Side-chain swaps in a nanobody designed against ribosomal protein uL23

The target was the bacterial large ribosomal subunit protein uL23: MSKPLHEILERPVITEKSVKLSQAGRYTFRCKTSANKIEIKAAIETVYEVEVANVNTLIMKGKTKQVGRARKGRTSDYKKAIVTLAPDAKATRLKEIFEGA

The starting nanobody, numbered sequentially along its chain, was: EVQLLESGGGLVQPGGSLRLSCAASGFTFSKYYMSWVRQAPGKGPEWVSGIFPKYGFIYYADSVKGRFTISRDNSKNTLYLQMNSLRAEDTAVYYCARIRPGDTSLLGAYRGQGTLVTVSS

The two are predicted to dock like this:
């Protein structure tokens, strides 16, 4: 069983690039491909208790990987969302996740 | 402290209706996504429905879509679930739930003691 938030928002994406973006108030998340920008905005606002100014999204193609001998598998496609917070948003939880890593 | 109190459960015949209520306190109710979760005897928890505080987003599990209606009244800090066309498989304890900050999991959600719904001939 899953929550509708799980059907929208999967997890933060923590990389060197996303951490650098977070220093400018932009936070990166993995989302279901079916989620739209307004759903992602609503989910982030309620989960992290912040106000969101903008959401940019991009479909990320799954990667090929070797699965056993002579077989290739592929990871699932996902939606990457870069969420820009409203001015003066208190992003305590998000800063802990992205900056304390 | 977050408190949630479910009410409105009871015994009903198949095809019947019930309306559940959840009184919320200890947080700014109007800012939070709220959901109903049910747990049938011997089964794990099952998400039933959820409602966002903004933008009119409302979601249902496929098993209840078209029969159940979630709603909220922010002036009364109350969440509702109207259950129509009830079936035996809807028999469960129903909980209202709020996620913990930063966590989309139902396992860590705040919830009340639940209200029992029994659908039986």
């Amino acid at each position: 069983m899953s929550k509708p938030l799980h059907e929208i928002l999967e997890r933060p994406v923590i990389t060197e690039k996303s951490v650098k973006l977070s220093q400018a108030g932009r936070y990166t998340f993995r989302c279901k491909t079916s989620a739209n920008k307004i759903e992602i905005k609503a989910a982030i606002e309620t989960v992290y208790e912040v106000e969101v100014a903008n959401v940019n999204t991009l479909i990320m193609k799954g990667k090929t990987k070797q699965v056993g001998r002579a077989r290739k598998g592929r990871t699932s496609d996902y939606k990457k969302a870069i969420v820009t917070l409203a001015p003066d948003a208190k992003a305590t939880r998000l800063k802990e996740i992205f900056e304390g890593a | 402290e977050v408190q949630l109190l479910e009410s409105g459960g009871g015994l009903v015949q198949p095809g019947g209706s019930l309306r559940l209520s959840c009184a919320a306190s200890g947080f700014t109710f109007s800012k939070y996504y709220m959901s109903w979760v049910r747990q049938a005897p011997g089964k794990g928890p099952e998400w039933v429905s959820g409602i966002f505080p903004k933008y009119g987003f409302i979601y249902y599990a496929d098993s209840v879509k078209g029969r159940f209606t979630i709603s909220r009244d922010n002036s009364k800090n109350t969440l509702y679930l109207q259950m129509n066309s009830l079936r035996a498989e809807d028999t469960a304890v129903y909980y209202c739930a709020r996620i913990r900050p930063g966590d989309t999991s139902l396992l860590g959600a705040y919830r009340g003691q639940g209200t029992l719904v029994t659908v039986s001939s």

All structures and effects on binding described here came from computation, and none was measured.

In the first trial, the Tyr33→Met + Ile99→Met variant was predicted to be severely impaired in binding. In the starting design, which served as the parent, Tyr33 of CDR1 lay against target Leu5 and Thr46 and made a backbone hydrogen bond to Thr46, while Ile99 of CDR3 touched target Leu5 and Val47. The variant could not be placed reliably on the target. Flexible methionines may have fitted this largely nonpolar patch less well, but neither swap could be blamed individually.

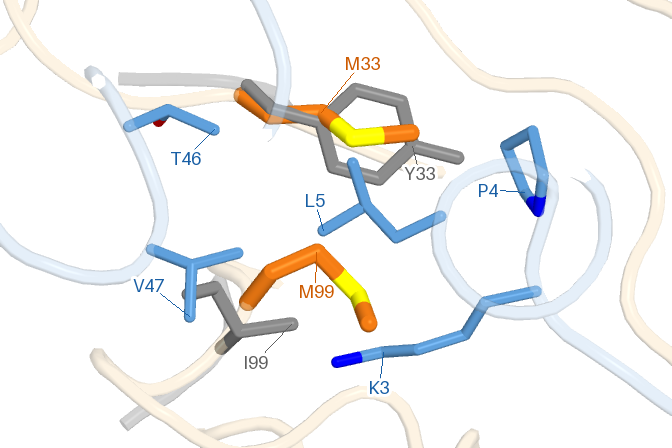
Tyr33→Met + Ile99→Met is laid onto the parent's pose, with old side chains in gray, new ones in orange and target residues, including Leu5, Thr46 and Val47, in blue. The close-ups each come from a single predicted structure, whose polar contacts are dashed; only those that persist from model to model count as bonds in the text.

Phe57→Leu greatly strengthened predicted binding. The CDR2 phenylalanine had rested on Ile38, Glu39 and Ala42 of a target helix. Leucine kept the contacts with Ile38 and Glu39 but gave up Ala42, and nearby binder Tyr55 gained a hydrogen bond to target Glu45. The smaller side chain may have let the loop settle better against the helix. This variant became the parent.

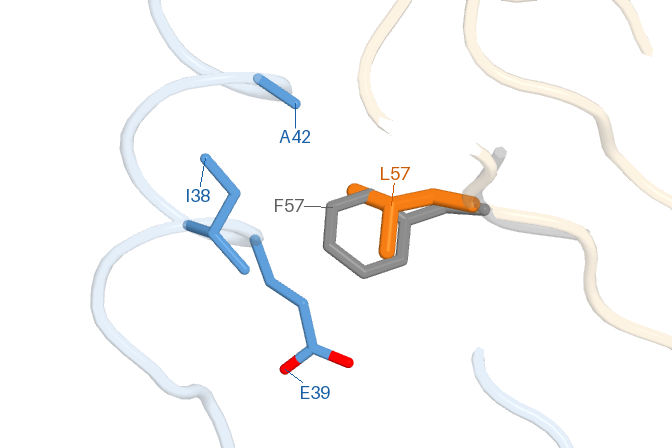
Phe57→Leu is shown beside target Ile38, Glu39 and Ala42.

Tyr33→Trp left the modelled hold on the target much looser than the parent's. No dependable binding arrangement emerged, so the fate of the tyrosine's contacts with target Leu5 and Thr46 could not be followed. Because the swap was made alone, it suggested that aromatic character was not enough here and that the larger indole was hard to accommodate.

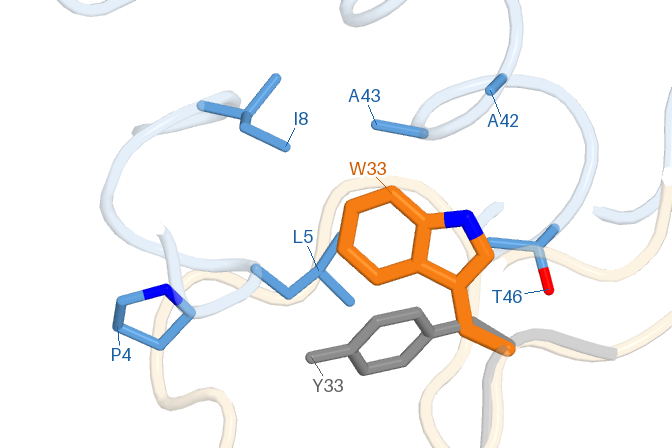
Tyr33→Trp is superimposed on the parent's pose near target Leu5, Ile8, Ala42 and Thr46.

Our calculations indicated that Tyr55→Arg strongly disfavored complex formation. The CDR2 tyrosine had covered target Ile38, Lys41 and Ala42 while hydrogen-bonding to Glu45, whereas arginine made no lasting contact. Although arginine could in principle pair with that glutamate, it probably replaced the ring's packing poorly, and its charge may have been unwelcome near target Lys41.

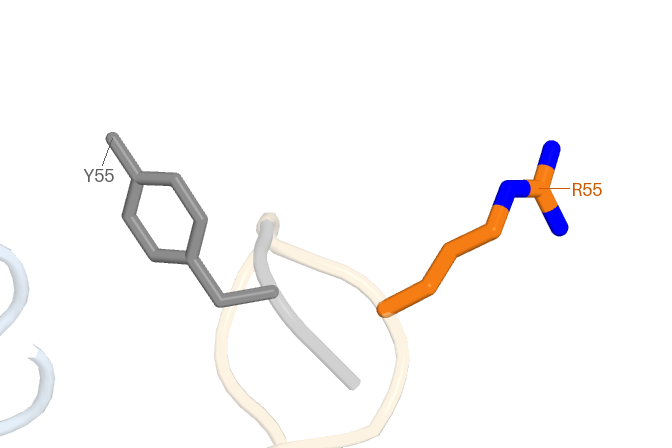
Tyr55→Arg is shown with the parent laid onto the variant's pose, where no target residue is near enough to be drawn.

The Ile99→Trp variant was classed as lowering predicted affinity. Tryptophan retained the isoleucine's contacts with target Leu5 and Val47 and added Thr46, but the binder shifted. Binder Tyr33 and Tyr59 picked up target Ser2 and Pro4, respectively, while binder Tyr32 lost its packing against target Glu49 and binder Trp47 left Ser2. The main-chain hydrogen bond between binder Gly102 and target Val47 also disappeared. The extra bulk apparently displaced interactions worth more than those it created.

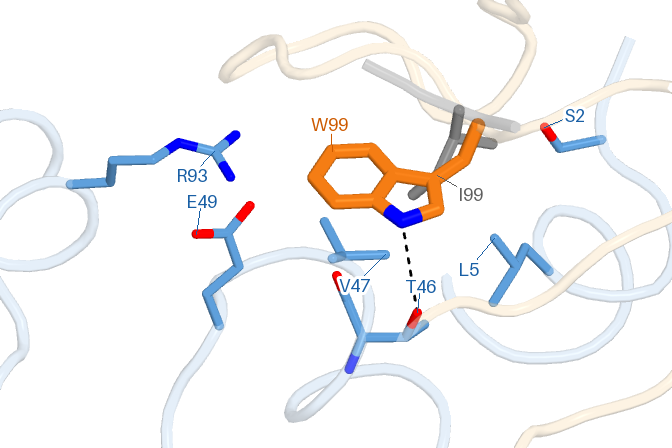
Ile99→Trp is shown among target Ser2, Leu5, Thr46, Val47 and Glu49.

In computed binding, the Tyr55→Phe + Arg100→Ile variant was greatly impaired. Phenylalanine still covered target Ile38, Lys41 and Ala42 but lacked the hydroxyl that had bonded to Glu45. Binder position 100 had no persistent target contact before or after. Elsewhere, binder Trp47 parted from target Lys3, and binder Thr104 from target His6. The missing hydrogen bond was a plausible cause, although an indirect effect of Ile100 on CDR3 could not be excluded.

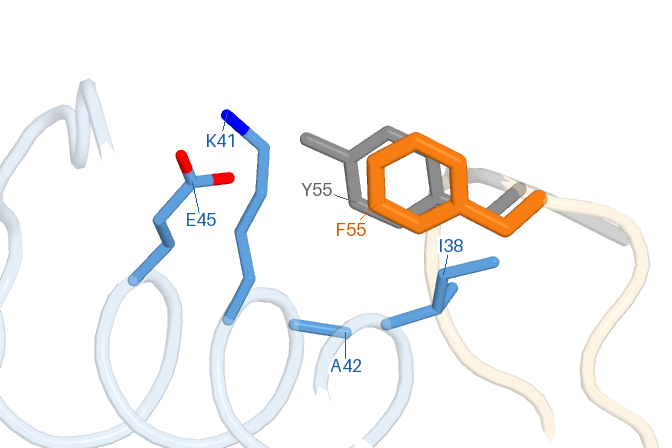
Tyr55→Phe is shown against target Ile38, Lys41, Ala42 and Glu45.

Leu57→His was predicted to weaken binding sharply. Leucine had nestled against target Ile38 and Glu39, and the histidine variant yielded no trustworthy complex. Together with the earlier phenylalanine result, this suggested that an aliphatic side chain suited the site better than a flat ring, whether nonpolar or polar.

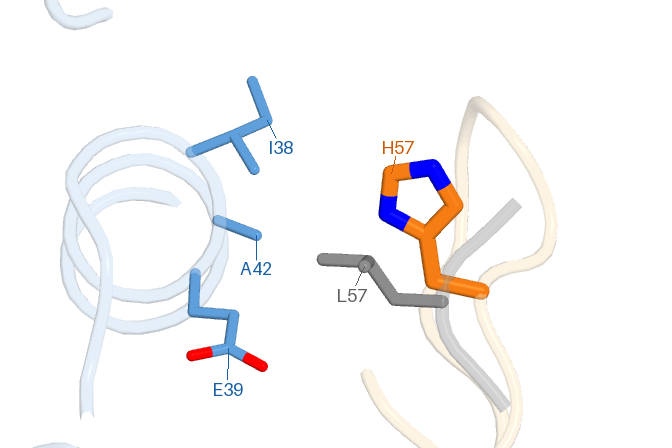
Leu57→His is overlaid on the parent's pose beside target Ile38, Glu39 and Ala42.

Tyr55→Ser + Thr104→Pro left the binder's expected grip far looser. In the parent, Tyr55 engaged the target helix between Ile38 and Glu45, and Thr104 of CDR3 touched target Leu5, His6 and Val47. The variant's position was uncertain. Serine would remove most of the ring's packing surface and proline would constrain the loop, so either swap might have been responsible.

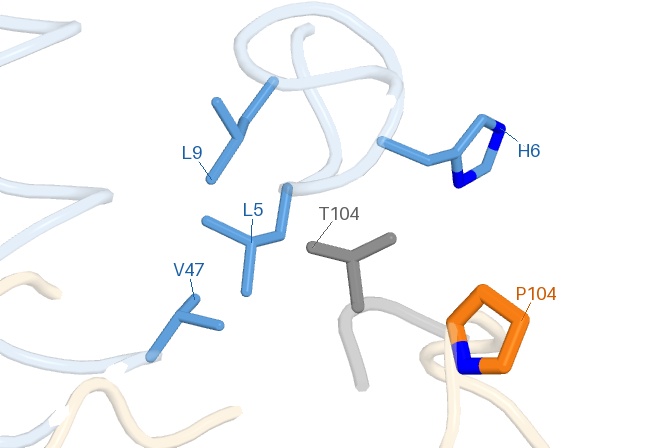
Thr104→Pro is laid onto the parent's pose near target Leu5, His6, Leu9 and Val47.

By our calculations, Tyr59→Asp + Gly102→Phe heavily disfavored the complex. Binder Tyr59 had touched target Lys3 and hydrogen-bonded to Glu39, and binder Gly102 had bonded backbone to backbone with target Val47. Without a reliable model of the variant, the explanation remained tentative. Aspartate could have repelled the glutamate, and phenylalanine could have obstructed the close approach that glycine allowed.

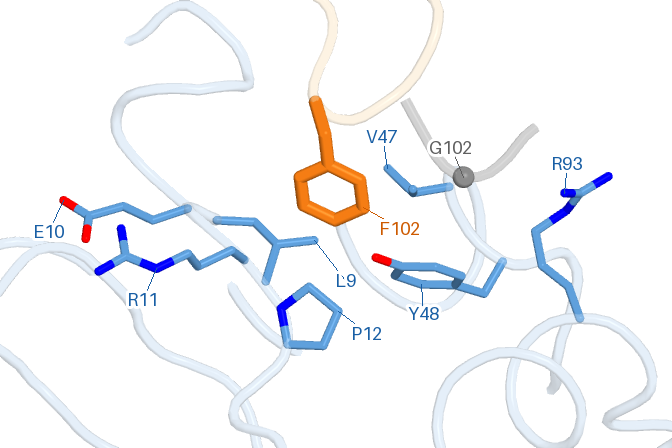
Gly102→Phe is superimposed on the parent's pose among target Leu9, Val47, Tyr48 and Arg93.

The Tyr55→Phe + Pro101→Asp variant was predicted to be strongly affinity-lowering. It had no well-defined placement on the target. The first swap again removed the hydroxyl that bonded to target Glu45, and the second put a negative charge where the CDR3 proline had leaned on target Glu49. Both a lost hydrogen bond and charge repulsion were therefore possible.

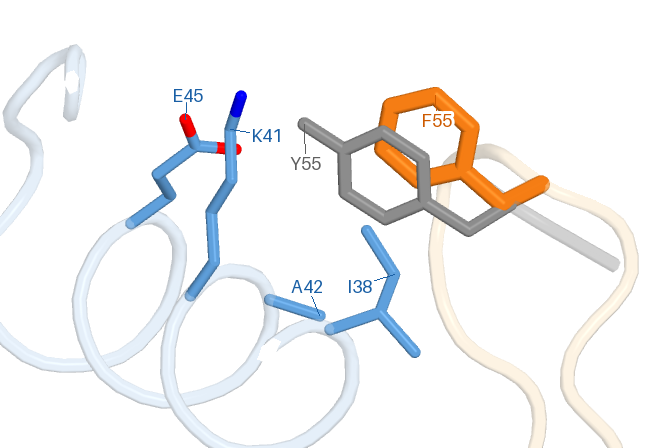
Tyr55→Phe is overlaid on the parent's pose with target Ile38, Lys41, Ala42 and Glu45.

Modelled binding of the Tyr33→Arg + Tyr55→Arg variant was badly impaired. The swaps removed the rings lying on target Leu5 and Thr46 and on target Ile38, Lys41 and Ala42, and no credible complex remained. Long, charged side chains seemed ill suited to these surfaces, although Arg55 had already been very costly alone and the share due to Arg33 was unknown.

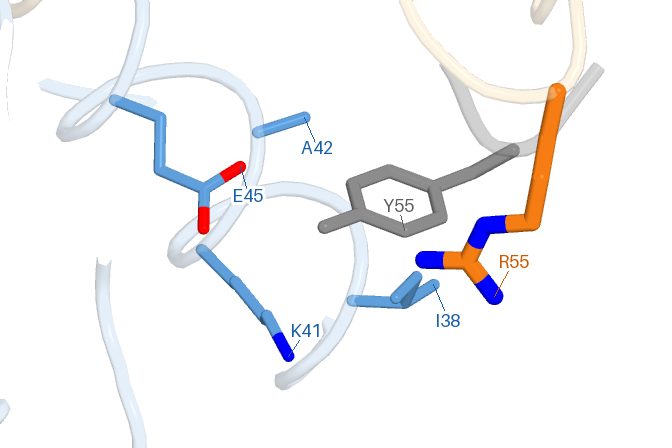
Tyr55→Arg is laid onto the parent's pose beside target Ile38, Lys41, Ala42 and Glu45.

Leu106→Phe + Gly108→Ser strengthened computed binding. Neither CDR3 residue had consistently touched the target in the parent. Phe106 now reached target His6, while Ser108 still made no regular contact. Packing between the phenyl and imidazole rings offered the simplest explanation, but the swaps were not tested separately. Both were carried forward, with Leu57, into the new parent.

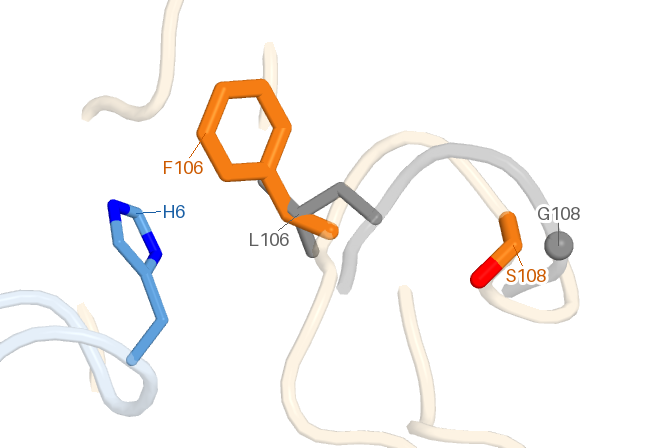
Leu106→Phe + Gly108→Ser is shown with target His6.

Lys54→Gly + Pro101→Val left the predicted hold much looser than that of this parent. Glycine abolished the salt bridge from CDR2 to target Glu45, and valine touched target Tyr48 and Glu49, whereas the parent's proline had lain against Arg93. Binder Tyr55 also lost target Ile38 and its bond to Glu45, and binder Tyr33 lost its backbone bond to target Thr46. Losses clustered along this helix pointed toward the lysine swap without isolating it.

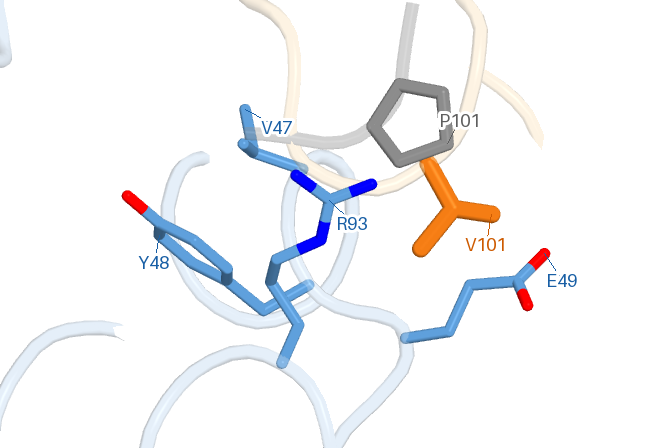
Pro101→Val is shown near target Val47, Tyr48, Glu49 and Arg93.

The calculations indicated that Lys54→Trp + Asp103→Val greatly disfavored association. Binder Asp103 had only grazed target Val47, whereas Lys54 had paired with target Glu45, and the variant could not be positioned with any certainty. Loss of the salt bridge was again a reasonable suspect, though tryptophan's bulk or an altered CDR3 shape might also have mattered.

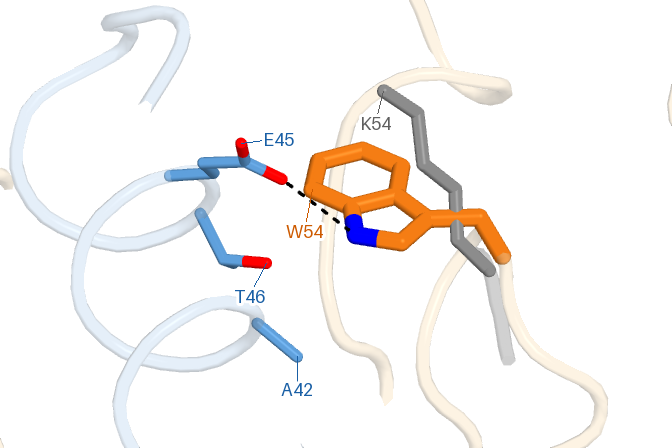
Lys54→Trp is shown beside target Ala42, Glu45 and Thr46.

The Ile99→Pro + Pro101→Val variant was classed as enhancing predicted affinity. Ile99 had touched target Leu5, Thr46 and Val47, of which proline kept only Leu5. Val101 retained target Arg93 and added Glu49, and binder Thr104 gained a hydrogen bond to the backbone of target Leu9. Relocating the proline may have reshaped CDR3 favorably, although neither swap could be credited alone. The result also showed that Val101 was tolerable in a design that retained Lys54. This variant became the parent.

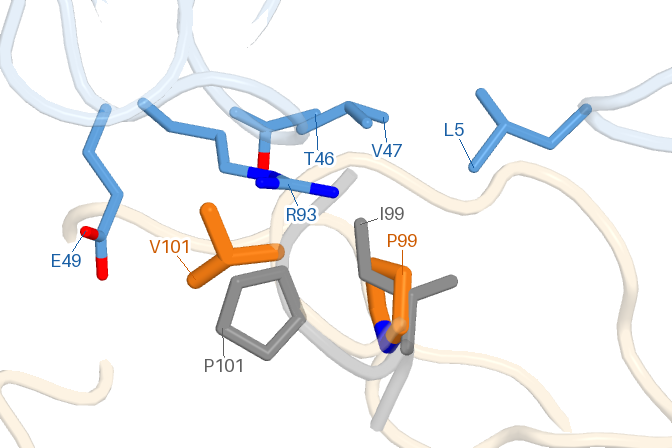
Ile99→Pro + Pro101→Val is shown among target Leu5, Thr46, Val47, Glu49 and Arg93.

For the Tyr59→Lys + Val101→Leu variant, expected binding was severely impaired. Tyr59 of CDR2 had lain against target Lys3 and Glu39, hydrogen-bonding to the latter, and Val101 had contacted target Glu49 and Arg93. No reliable structure showed what replaced these contacts. Lysine might have attracted Glu39, but it removed the ring and brought a like charge near target Lys3, while leucine may have fitted less well than valine.

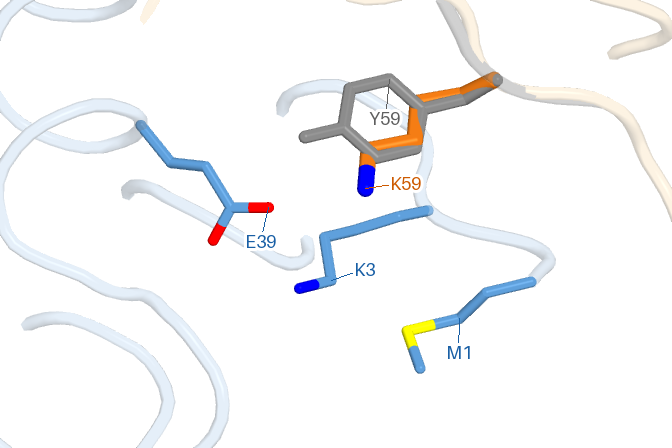
Tyr59→Lys is superimposed on the parent's pose near target Met1, Lys3 and Glu39.

Tyr33→Trp + Gly102→Thr greatly weakened modelled binding. The parent's contacts from Tyr33 to target Leu5 and Thr46, and from Gly102 to target Val47, could not be traced in the poorly defined complex. Since Trp33 had been very damaging alone, this trial said little about whether threonine could replace the glycine.

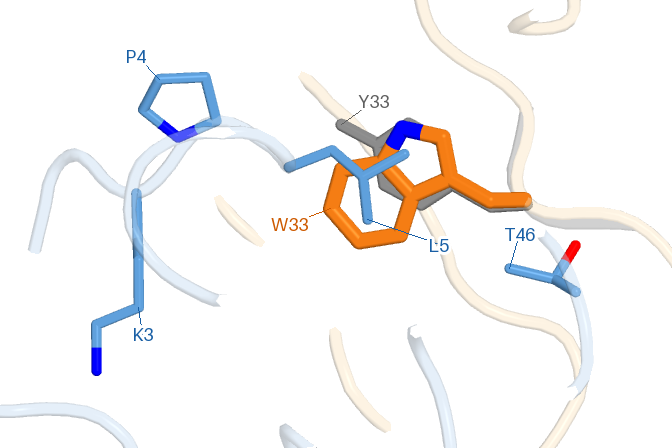
Tyr33→Trp is overlaid on the parent's pose beside target Lys3, Pro4, Leu5 and Thr46.

The best design overall carried Phe57→Leu + Ile99→Pro + Pro101→Val + Leu106→Phe + Gly108→Ser. It was predicted to bind far better than the starting design, and its interface was modelled with confidence.

Its sequence was: EVQLLESGGGLVQPGGSLRLSCAASGFTFSKYYMSWVRQAPGKGPEWVSGIFPKYGLIYYADSVKGRFTISRDNSKNTLYLQMNSLRAEDTAVYYCARPRVGDTSFLSAYRGQGTLVTVSS

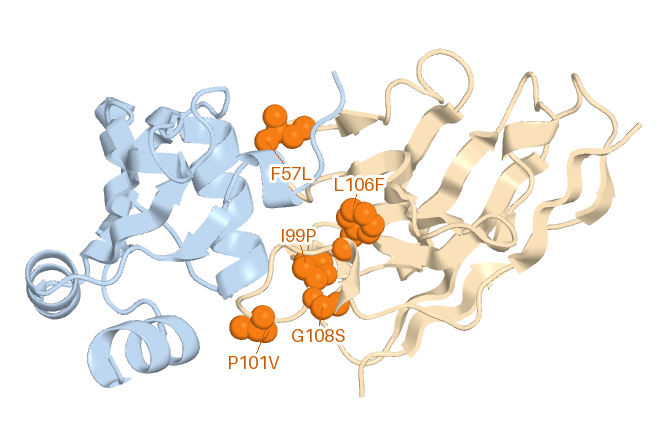
The whole final complex is shown with the target in pale blue, the binder in pale orange and the side chains that differ from the start as orange spheres.

Taken together, the predictions favored a binder that covered the nonpolar parts of the target's helices and offered polar partners to the adjacent glutamates. Along the helix bearing target Ile38 to Thr46, this meant an aliphatic leucine at binder position 57, tyrosines at 55 and 59 that both packed and hydrogen-bonded, and a lysine at 54 to pair with target Glu45. The evidence for positions 54 and 59 came only from paired swaps. Binder Tyr33 spanned target Leu5 and Thr46, and every variant that replaced it fared much worse. Binder Tyr32, Trp47 and Phe52 also contributed contacts but were never varied.

In CDR3, the predictions favored Pro99 together with Val101, and Phe106, lying against target His6, together with Ser108. The best design also kept Gly102 and Thr104, which bonded to the target backbone at Val47 and Leu9, respectively. Single swaps argued against tryptophan at binder positions 33 and 99, arginine at 55, and histidine or phenylalanine at 57. Paired swaps argued more tentatively against removing the Tyr55 hydroxyl or the Lys54 charge, enlarging Gly102, or placing acidic side chains beside target Glu39 and Glu49.